The target was a HigB family toxin from a type II toxin-antitoxin system of Pseudomonadota.

Target sequence: MRVISNRSLPDFAAIHPAAAKPLQAWRKIIEANAFSNYADLKAVFNATDRVGAYYIFDIGDNKYRIIASIHLNTQKLFVRHVFTHKEYDAWDA

Starting nanobody, numbered sequentially along the chain: QLQLVESGGGLVQAGGSMRLSCAASRNIDGFIMGWHRQAPGKQRELVAKIRGGRIEYADSVKGRFTISRDNTKNTVYLQMNSLKVEDTAVYYCAAFSLESARKYWGQGTQVTVSS

Computed backbone of the complex, before any changes:
């Protein structure tokens, strides 16, 4: 599956250097697989949530969240947002 | 834009039950939905949130409150059982858009638990 990030991943890693390795590991796993459905995805990323048309990945031992749109027919994943755990939960404050 | 309207609040005796509803002005599929509350003189706190198939509760309400949603009615519910005087607060419906990363709040509904 091809990851389309429009620099979201490298830009986040520039601000948060500790995220670079977890983000690269995640990207490698996505790009090494073809996912036919949500169950295939969840078998590889057990902590993944689906909320409407969006997928929420839990990366780096719950430190980071990736919000993505996935087009199964074209095997493309679009990175929409990358958050720290704190930024993602900030609406709780 | 998303508008949220809470209903179902009121006066209830301790040990009683109450169900809050939150009507959304549009489809809530791409939203994380939740309930917060603010007691007099206290800060607003998370009560419950629902994120796809994942539900989280504050420790103070776990086992007594249940969050659910009906996407066909664009509505989120909070079932509150075994109510305590400490549960007295204004209850707010909240939404987080996964598309825009924006937060939306309802105007709140008063819940008063009497002994």
């Amino acid at each position: 599956m091809r990851v389309i990030s429009n620099r979201s991943l490298p830009d986040f890693a520039a601000i948060h250097p500790a995220a670079a390795k977890p983000l690269q590991a995640w990207r490698k796993i996505i790009e090494a697989n073809a996912f036919s459905n949500y169950a295939d995805l969840k078998a590889v990323f057990n902590a993944t949530d689906r909320v409407g048309a969006y997928y929420i990945f839990d990366i780096g031992d719950n430190k980071y969240r990736i919000i993505a749109s996935i087009h199964l027919n074209t095997q493309k994943l679009f990175v929409r947002h990358v958050f720290t755990h704190k930024e993602y939960d900030a609406w709780d404050a | 834009q998303l508008q949220l309207v809470e209903s179902g609040g009121g006066l209830v005796q301790a040990g009683g039950s109450m169900r809050l509803s939150c009507a959304a002005s549009r489809n809530i599929d791409g939203f994380i939905m939740g309930w917060h509350r603010q007691a007099p003189g206290k800060q607003r706190e998370l009560v419950a949130k629902i994120r796809g198939g994942r539900i989280e509760y504050a420790d103070s309400v776990k086992g007594r409150f249940t969050i659910s949603r009906d996407n066909t009615k664009n509505t989120v519910y909070l079932q509150m059982n075994s109510l305590k005087v400490e549960d007295t607060a204004v209850y707010y419906c909240a939404a987080f858009s996964l598309e825009s990363a924006r937060k939306y709040w309802g105007q709140g509904t008063q819940v008063t638990v009497s002994s």

All structures and binding effects described here were computed, and none was measured.

## Mutant 1: K103I

The binder's Lys103, in CDR3, hydrogen-bonded to the backbone of target Ala90 and lay against Trp91. Replacing it with isoleucine had a negative predicted effect, so the starting design remained the baseline. No reliable pose emerged, but an isoleucine side chain cannot donate that hydrogen bond, which may explain the loss.

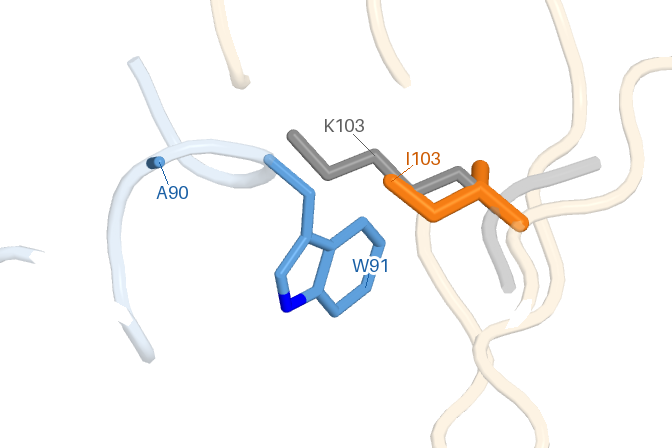
K103I beside target Ala90 and Trp91, with the old side chain gray, the new one orange and target residues blue. Only one of the repeated predictions is pictured each time, with dashes for its possible hydrogen bonds; the text goes by what most predictions agree on, which may be fewer bonds.

## Mutant 2: F96L

Phe96, also in CDR3, rested on target Trp91. With leucine the predicted effect was strongly positive, and this became the baseline. Leu96 touched both Trp91 and Asp92. Binder Lys49 gained a hydrogen bond to the Asp92 backbone, Arg51 a salt bridge to Asp92, and Ala101 a backbone hydrogen bond to Trp91, although Lys103 left that tryptophan. The smaller side chain probably let the target's C-terminal end settle closer.

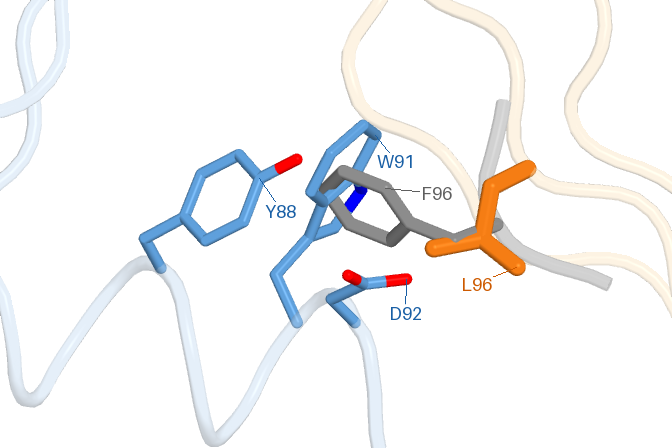
F96L with target Tyr88, Trp91 and Asp92.

## Mutant 3: G30D, G53D and K103R

Gly30 in CDR1 grazed target Val51 and Tyr54, Gly53 in CDR2 grazed Arg50, and Lys103 now bonded to the Ala93 backbone. Together the mutations had a large positive predicted effect, and all three were carried forward. Asp30 hydrogen-bonded to the target's Ala53 backbone and leaned on Tyr54, Arg103 reached the backbones of both Trp91 and Ala93, and Asp53 stayed peripheral. The added hydrogen bonds plausibly helped, though no single mutation could be credited.

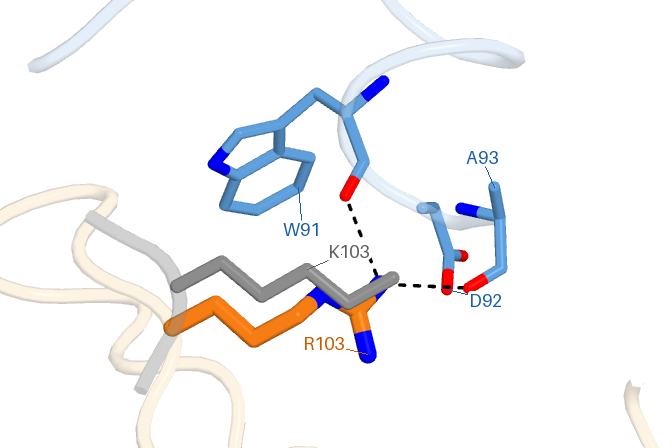
K103R with target Trp91, Asp92 and Ala93.

## Mutant 4: G52M

The binder's Gly52, in CDR2, only brushed target Arg50 and Val51. The predicted effect of methionine was strongly negative. Met52 packed against Arg50 and paired with its backbone, but binder Arg51 shifted from target Ile56 to Val51, and Arg54 lost its salt bridge to target Asp49. Added bulk apparently displaced these neighbouring arginines.

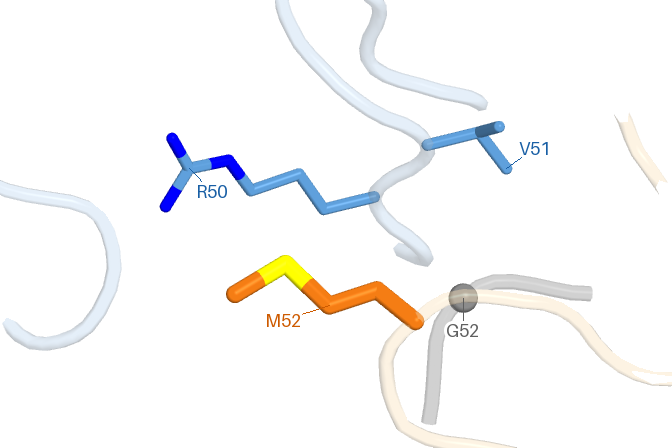
G52M beside target Arg50 and Val51.

## Mutant 5: D30Y

Binder Asp30 held the backbone of target Ala53 and touched Tyr54. Tyrosine here gave a large negative predicted effect. It kept the Tyr54 contact but lost the hydrogen bond, suggesting that a short acceptor suited this spot better than an aromatic ring.

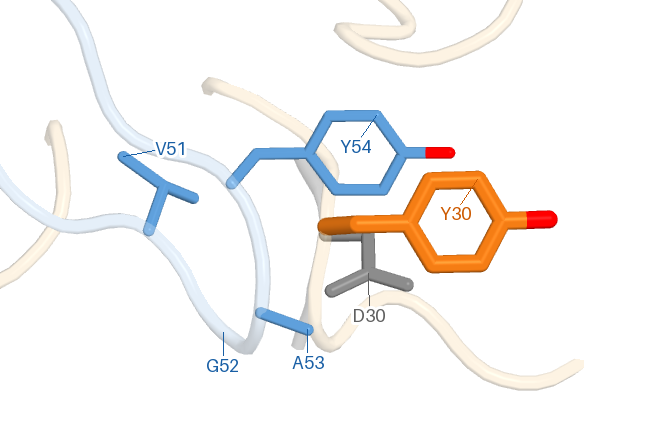
D30Y against target Val51, Gly52, Ala53 and Tyr54.

## Mutant 6: D30K, R51L and G52N

In the baseline, Asp30 bonded to target Ala53, Arg51 formed salt bridges with Asp49 and Asp92 while touching Ile56, and Gly52 skimmed Arg50 and Val51. The combined predicted effect was sharply negative. The complex could not be modelled with confidence. Removing both an acceptor and a salt-bridging charge was a likely cause, but the contributions could not be separated.

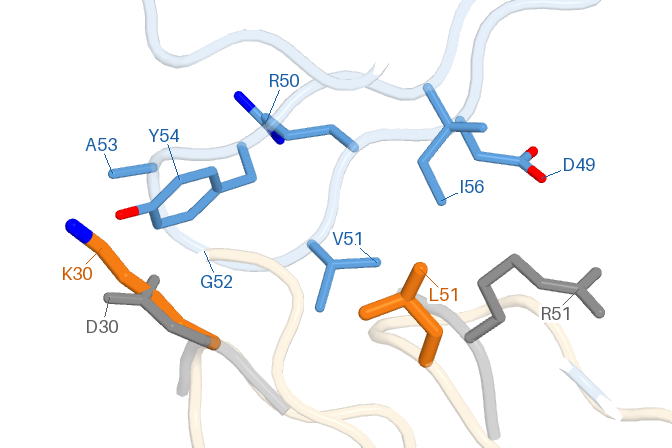
R51L and D30K laid onto the baseline pose, near target Asp49, Ala53, Tyr54 and Ile56.

## Mutant 7: D53I, L98Y and R103Q

Leu98 in CDR3 covered a hydrophobic patch formed by target Val51, Tyr54, Ile56 and Ile67. Binder Asp53 hardly met Arg50, and Arg103 bonded to the Trp91 and Ala93 backbones. Changing all three had a strongly negative predicted effect. Tyr98 added contacts with target Tyr88 and Trp91, but Gln103 kept only the Trp91 bond and Ile53 found no steady partner. Binder Arg51 also lost Asp49, and Asp29 its backbone bond to target Gly52. These polar losses may have outweighed the extra packing.

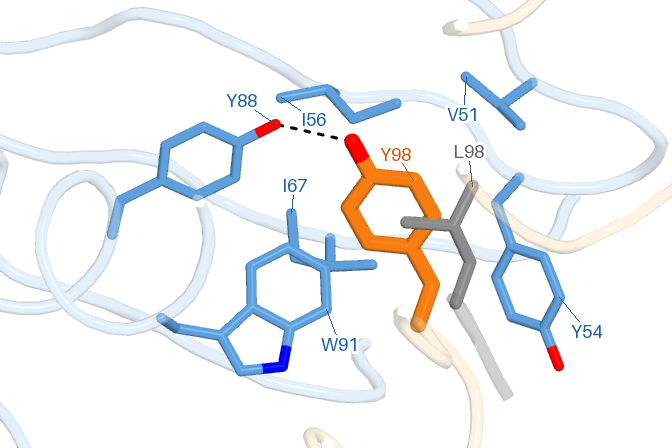
L98Y among target Val51, Tyr54, Ile56, Ile67, Tyr88 and Trp91.

## Mutant 8: R103I

This mutation changed only Arg103, with its bonds to the target's Trp91 and Ala93 backbones. The predicted effect was negative and large. Ile103 scarcely reached Trp91. Target Asp92 lost its backbone bond from binder Lys49 and its salt bridge with Arg51, which turned toward target Asp58 and the like-charged Arg65. A long donor at 103 seemed to help hold the target's tail in place.

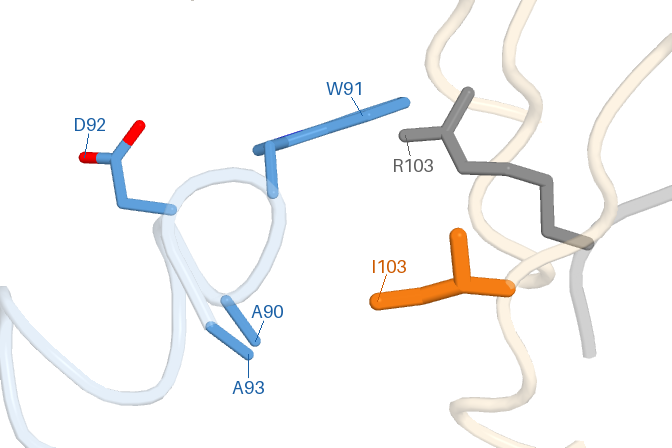
R103I alongside target residues Ala90 to Ala93.

## Mutant 9: D30Y, R54Y and L98I

Binder Asp30 bonded to target Ala53, Arg54 in CDR2 paired with Asp49 close to Lys42, and Leu98 sat on the hydrophobic patch. A strongly negative predicted effect followed, with no dependable pose to inspect. D30Y had already been damaging alone, so the costs of removing the arginine's charge and moving the leucine's branch point remained unknown.

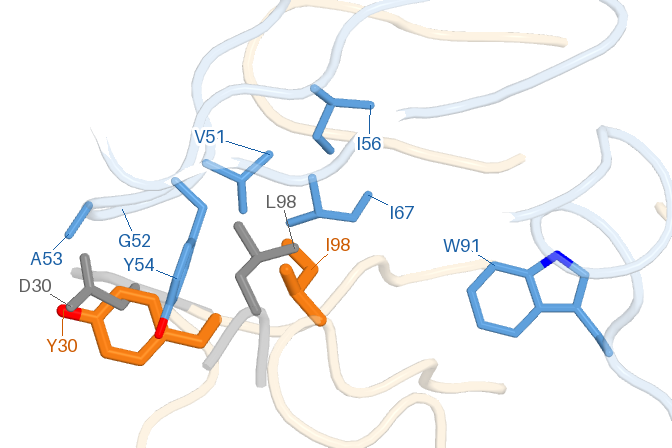
L98I and D30Y near target Val51, Ala53, Tyr54, Ile56, Ile67 and Trp91.

## Mutant 10: A101V

Ala101 in CDR3 touched target His81 and Trp91, with a backbone hydrogen bond to the latter. For valine, the predicted effect was negative. It retained these contacts and added Phe83, while binder Leu98 lost its backbone bond to His81. Branching next to the backbone may have fitted the loop poorly, though the contacts alone gave no clear answer.

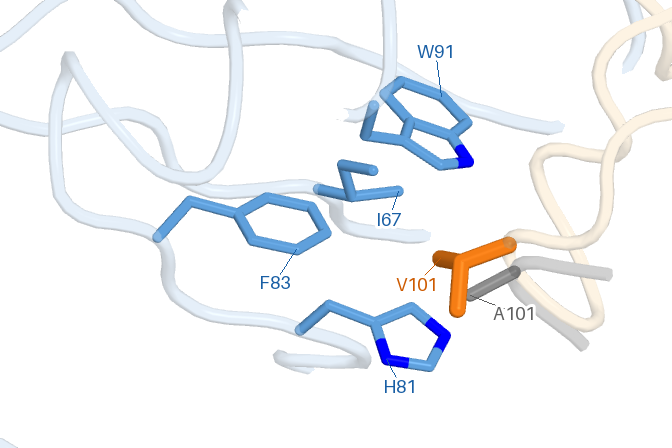
A101V with target Ile67, His81, Phe83 and Trp91.

## Mutant 11: L96F

Binder Leu96 lay against target Trp91 and Asp92. Restoring the original phenylalanine produced a negative predicted effect. The ring touched both residues, but binder Lys49 lost its bond to the Asp92 backbone and Leu98 its bond to target His81. Leucine's advantage therefore seemed to lie in the fit it allowed its neighbours.

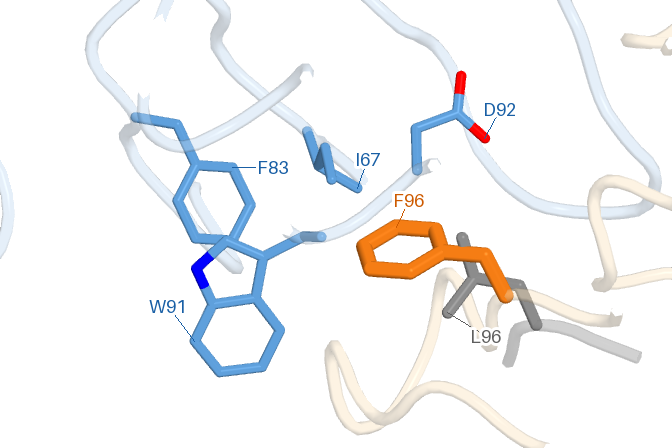
L96F with target Ile67, Phe83, Trp91 and Asp92.

## Mutant 12: A101M

Binder Ala101 offered target His81 and Trp91 only a methyl side chain. Methionine's predicted effect was positive, and it joined the baseline. Met101 kept the alanine's contacts and extended to Ile67 and Phe83, although binder Leu98 and Glu99 lost their backbone bonds to His81. A flexible, unbranched chain probably gained enough hydrophobic contact to compensate, reaching Ile67 where valine had not.

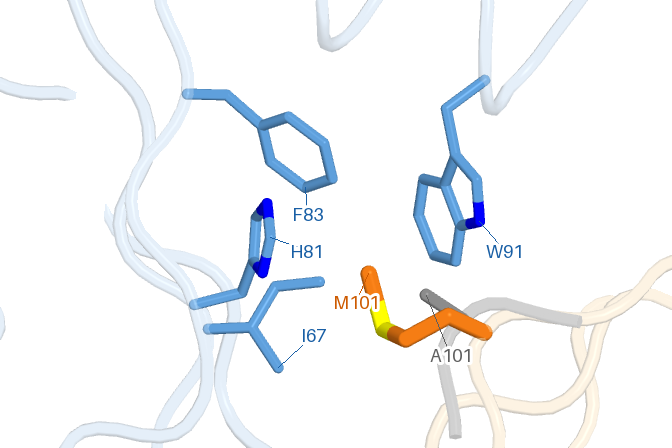
A101M with target Ile67, His81, Phe83 and Trp91.

## Mutant 13: L98W

Binder Leu98 now contacted target Val51, Tyr54, Ile56, Ile67 and Trp91. Enlarging it to tryptophan had a strongly negative predicted effect. The indole spread onto target Asp49, Arg50 and Tyr55 and hydrogen-bonded to Tyr88, yet binder Arg51 came off Ile56 and Leu96 off Asp92. Despite its extra contacts, the ring was probably too large for the surrounding interface.

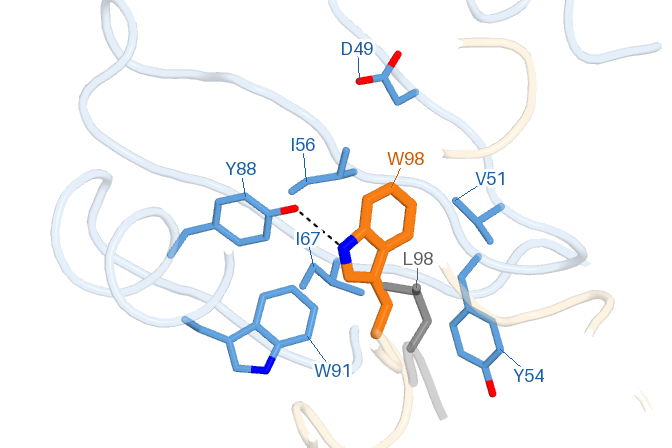
L98W among target Asp49, Val51, Tyr54, Ile56, Ile67, Tyr88 and Trp91.

## Mutant 14: D29L, D53K and M101I

Asp29 in CDR1 paired backbone to backbone with target Gly52, Asp53 skirted Tyr38 and Arg50, and Met101 touched Ile67, His81, Phe83 and Trp91. The predicted effect of the trio was negative. Leu29 preserved the backbone bond and Lys53 remained marginal, but Ile101 fell short of Ile67. That agreed with a need for reach at 101, although the charge changes could also have contributed.

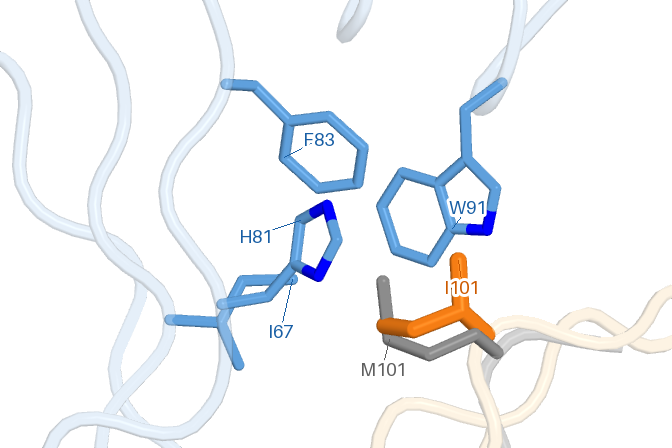
M101I with target Ile67, His81, Phe83 and Trp91.

## Mutant 15: D30A, I32V and M101Y

In CDR1, Asp30 bonded to target Ala53 and Ile32 spanned Val51 and Trp91, while in CDR3 Met101 reached Ile67 and its aromatic neighbours. Here the predicted effect was heavily negative. Ala30 lost the hydrogen bond, Val32 lost Val51, and Tyr101 lay on target Phe83 and Tyr88, away from Ile67, His81 and Trp91. Any of these losses could have mattered.

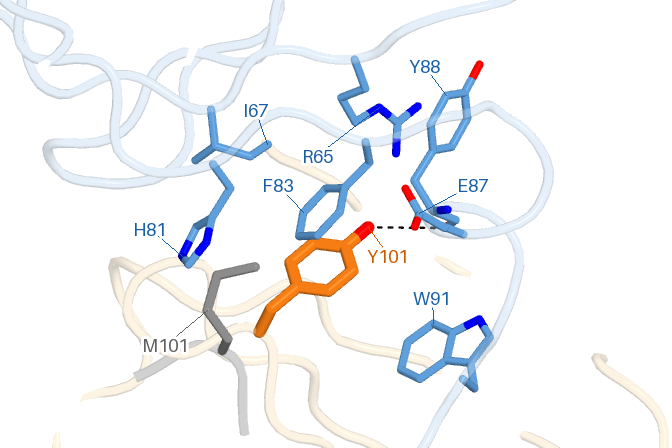
M101Y near target Ile67, His81, Phe83, Tyr88 and Trp91.

## Mutant 16: L98G

Binder Leu98 occupied the patch around target Val51, Tyr54, Ile56, Ile67 and Trp91. Removing its side chain brought a large negative predicted effect. No trustworthy pose was obtained, but glycine presumably left the patch uncovered and loosened CDR3.

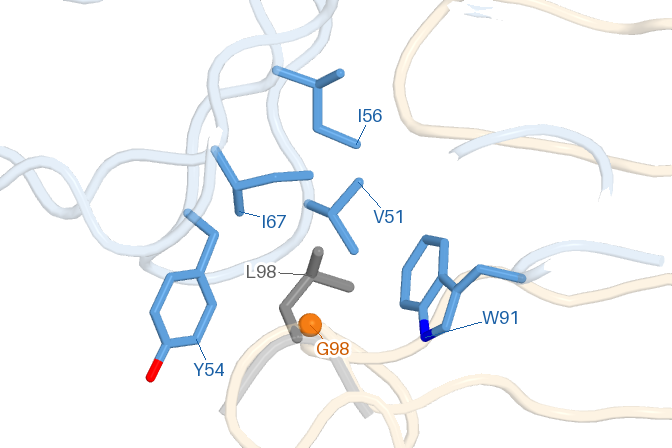
L98G with target Val51, Tyr54, Ile56, Ile67 and Trp91.

## Mutant 17: E99K

Glu99 in CDR3 leaned on target Tyr54. On reversing its charge, the predicted effect was strongly negative. Lys99 still touched Tyr54 and gained a backbone bond to His81, while binder Leu96 slipped off target Asp92. These modest changes did not explain so large an effect; longer-range electrostatics was one possibility.

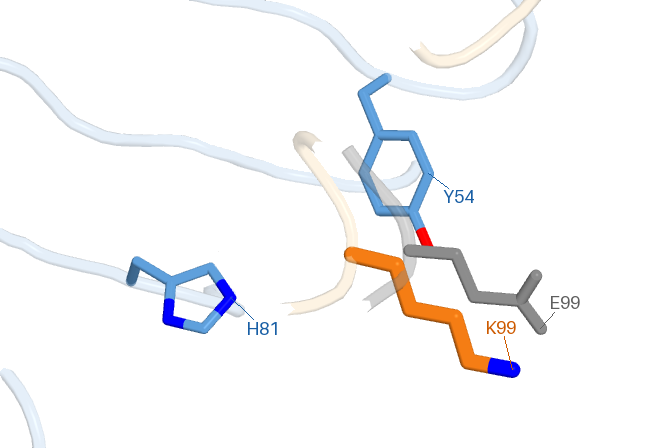
E99K beside target Tyr54 and His81.

## Mutant 18: R51H

Binder Arg51 bridged target Asp49 and Asp92 and rested on Ile56. Histidine gave a sharply negative predicted effect. It hydrogen-bonded to Asp49 and Tyr88 but made neither salt bridge, and binder Arg54 lost its packing against Asp49. Being shorter and mostly neutral, histidine probably could not tie the two carboxylates together.

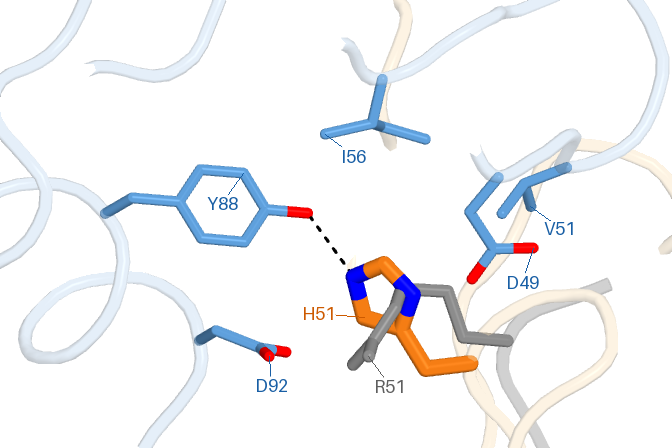
R51H with target Asp49, Val51, Ile56, Tyr88 and Asp92.

## The final design

The best design overall was mutant 12, carrying G30D, G53D, F96L, A101M and K103R. Their combined predicted effect relative to the start was strongly positive, and the interface was modelled with confidence.

Final sequence: QLQLVESGGGLVQAGGSMRLSCAASRNIDDFIMGWHRQAPGKQRELVAKIRGDRIEYADSVKGRFTISRDNTKNTVYLQMNSLKVEDTAVYYCAALSLESMRRYWGQGTQVTVSS

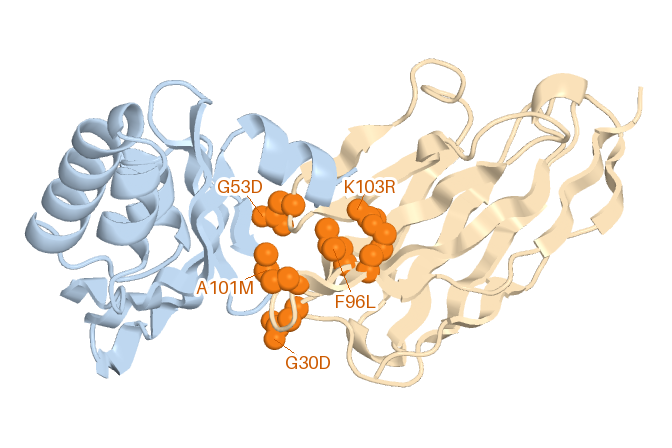
The whole final complex, with the target pale blue, the binder pale orange and side chains that differ from the start as orange spheres.

## What the target wanted

The predictions favored aliphatic side chains of the right size in CDR3: Leu98 on the patch around target Val51, Tyr54, Ile56 and Ile67, Leu96 against Trp91, and a long, unbranched Met101 reaching Ile67 and Phe83. Around that core they favored a short acceptor, Asp30, for the target's Ala53 backbone, Arg51 between Asp49 and Asp92, and a long donor, Arg103, for the C-terminal backbone. Binder Ile32, Lys49 and Arg54 supported the interface but were never tested alone.

The predictions argued against aromatic rings at binder positions 30, 96 and 98, glycine at 98, valine at 101, isoleucine at 103, histidine at 51, bulk at 52 and lysine at 99. Extra contacts generally did not pay when they displaced the CDR2 arginines or disturbed the hold on the target's tail.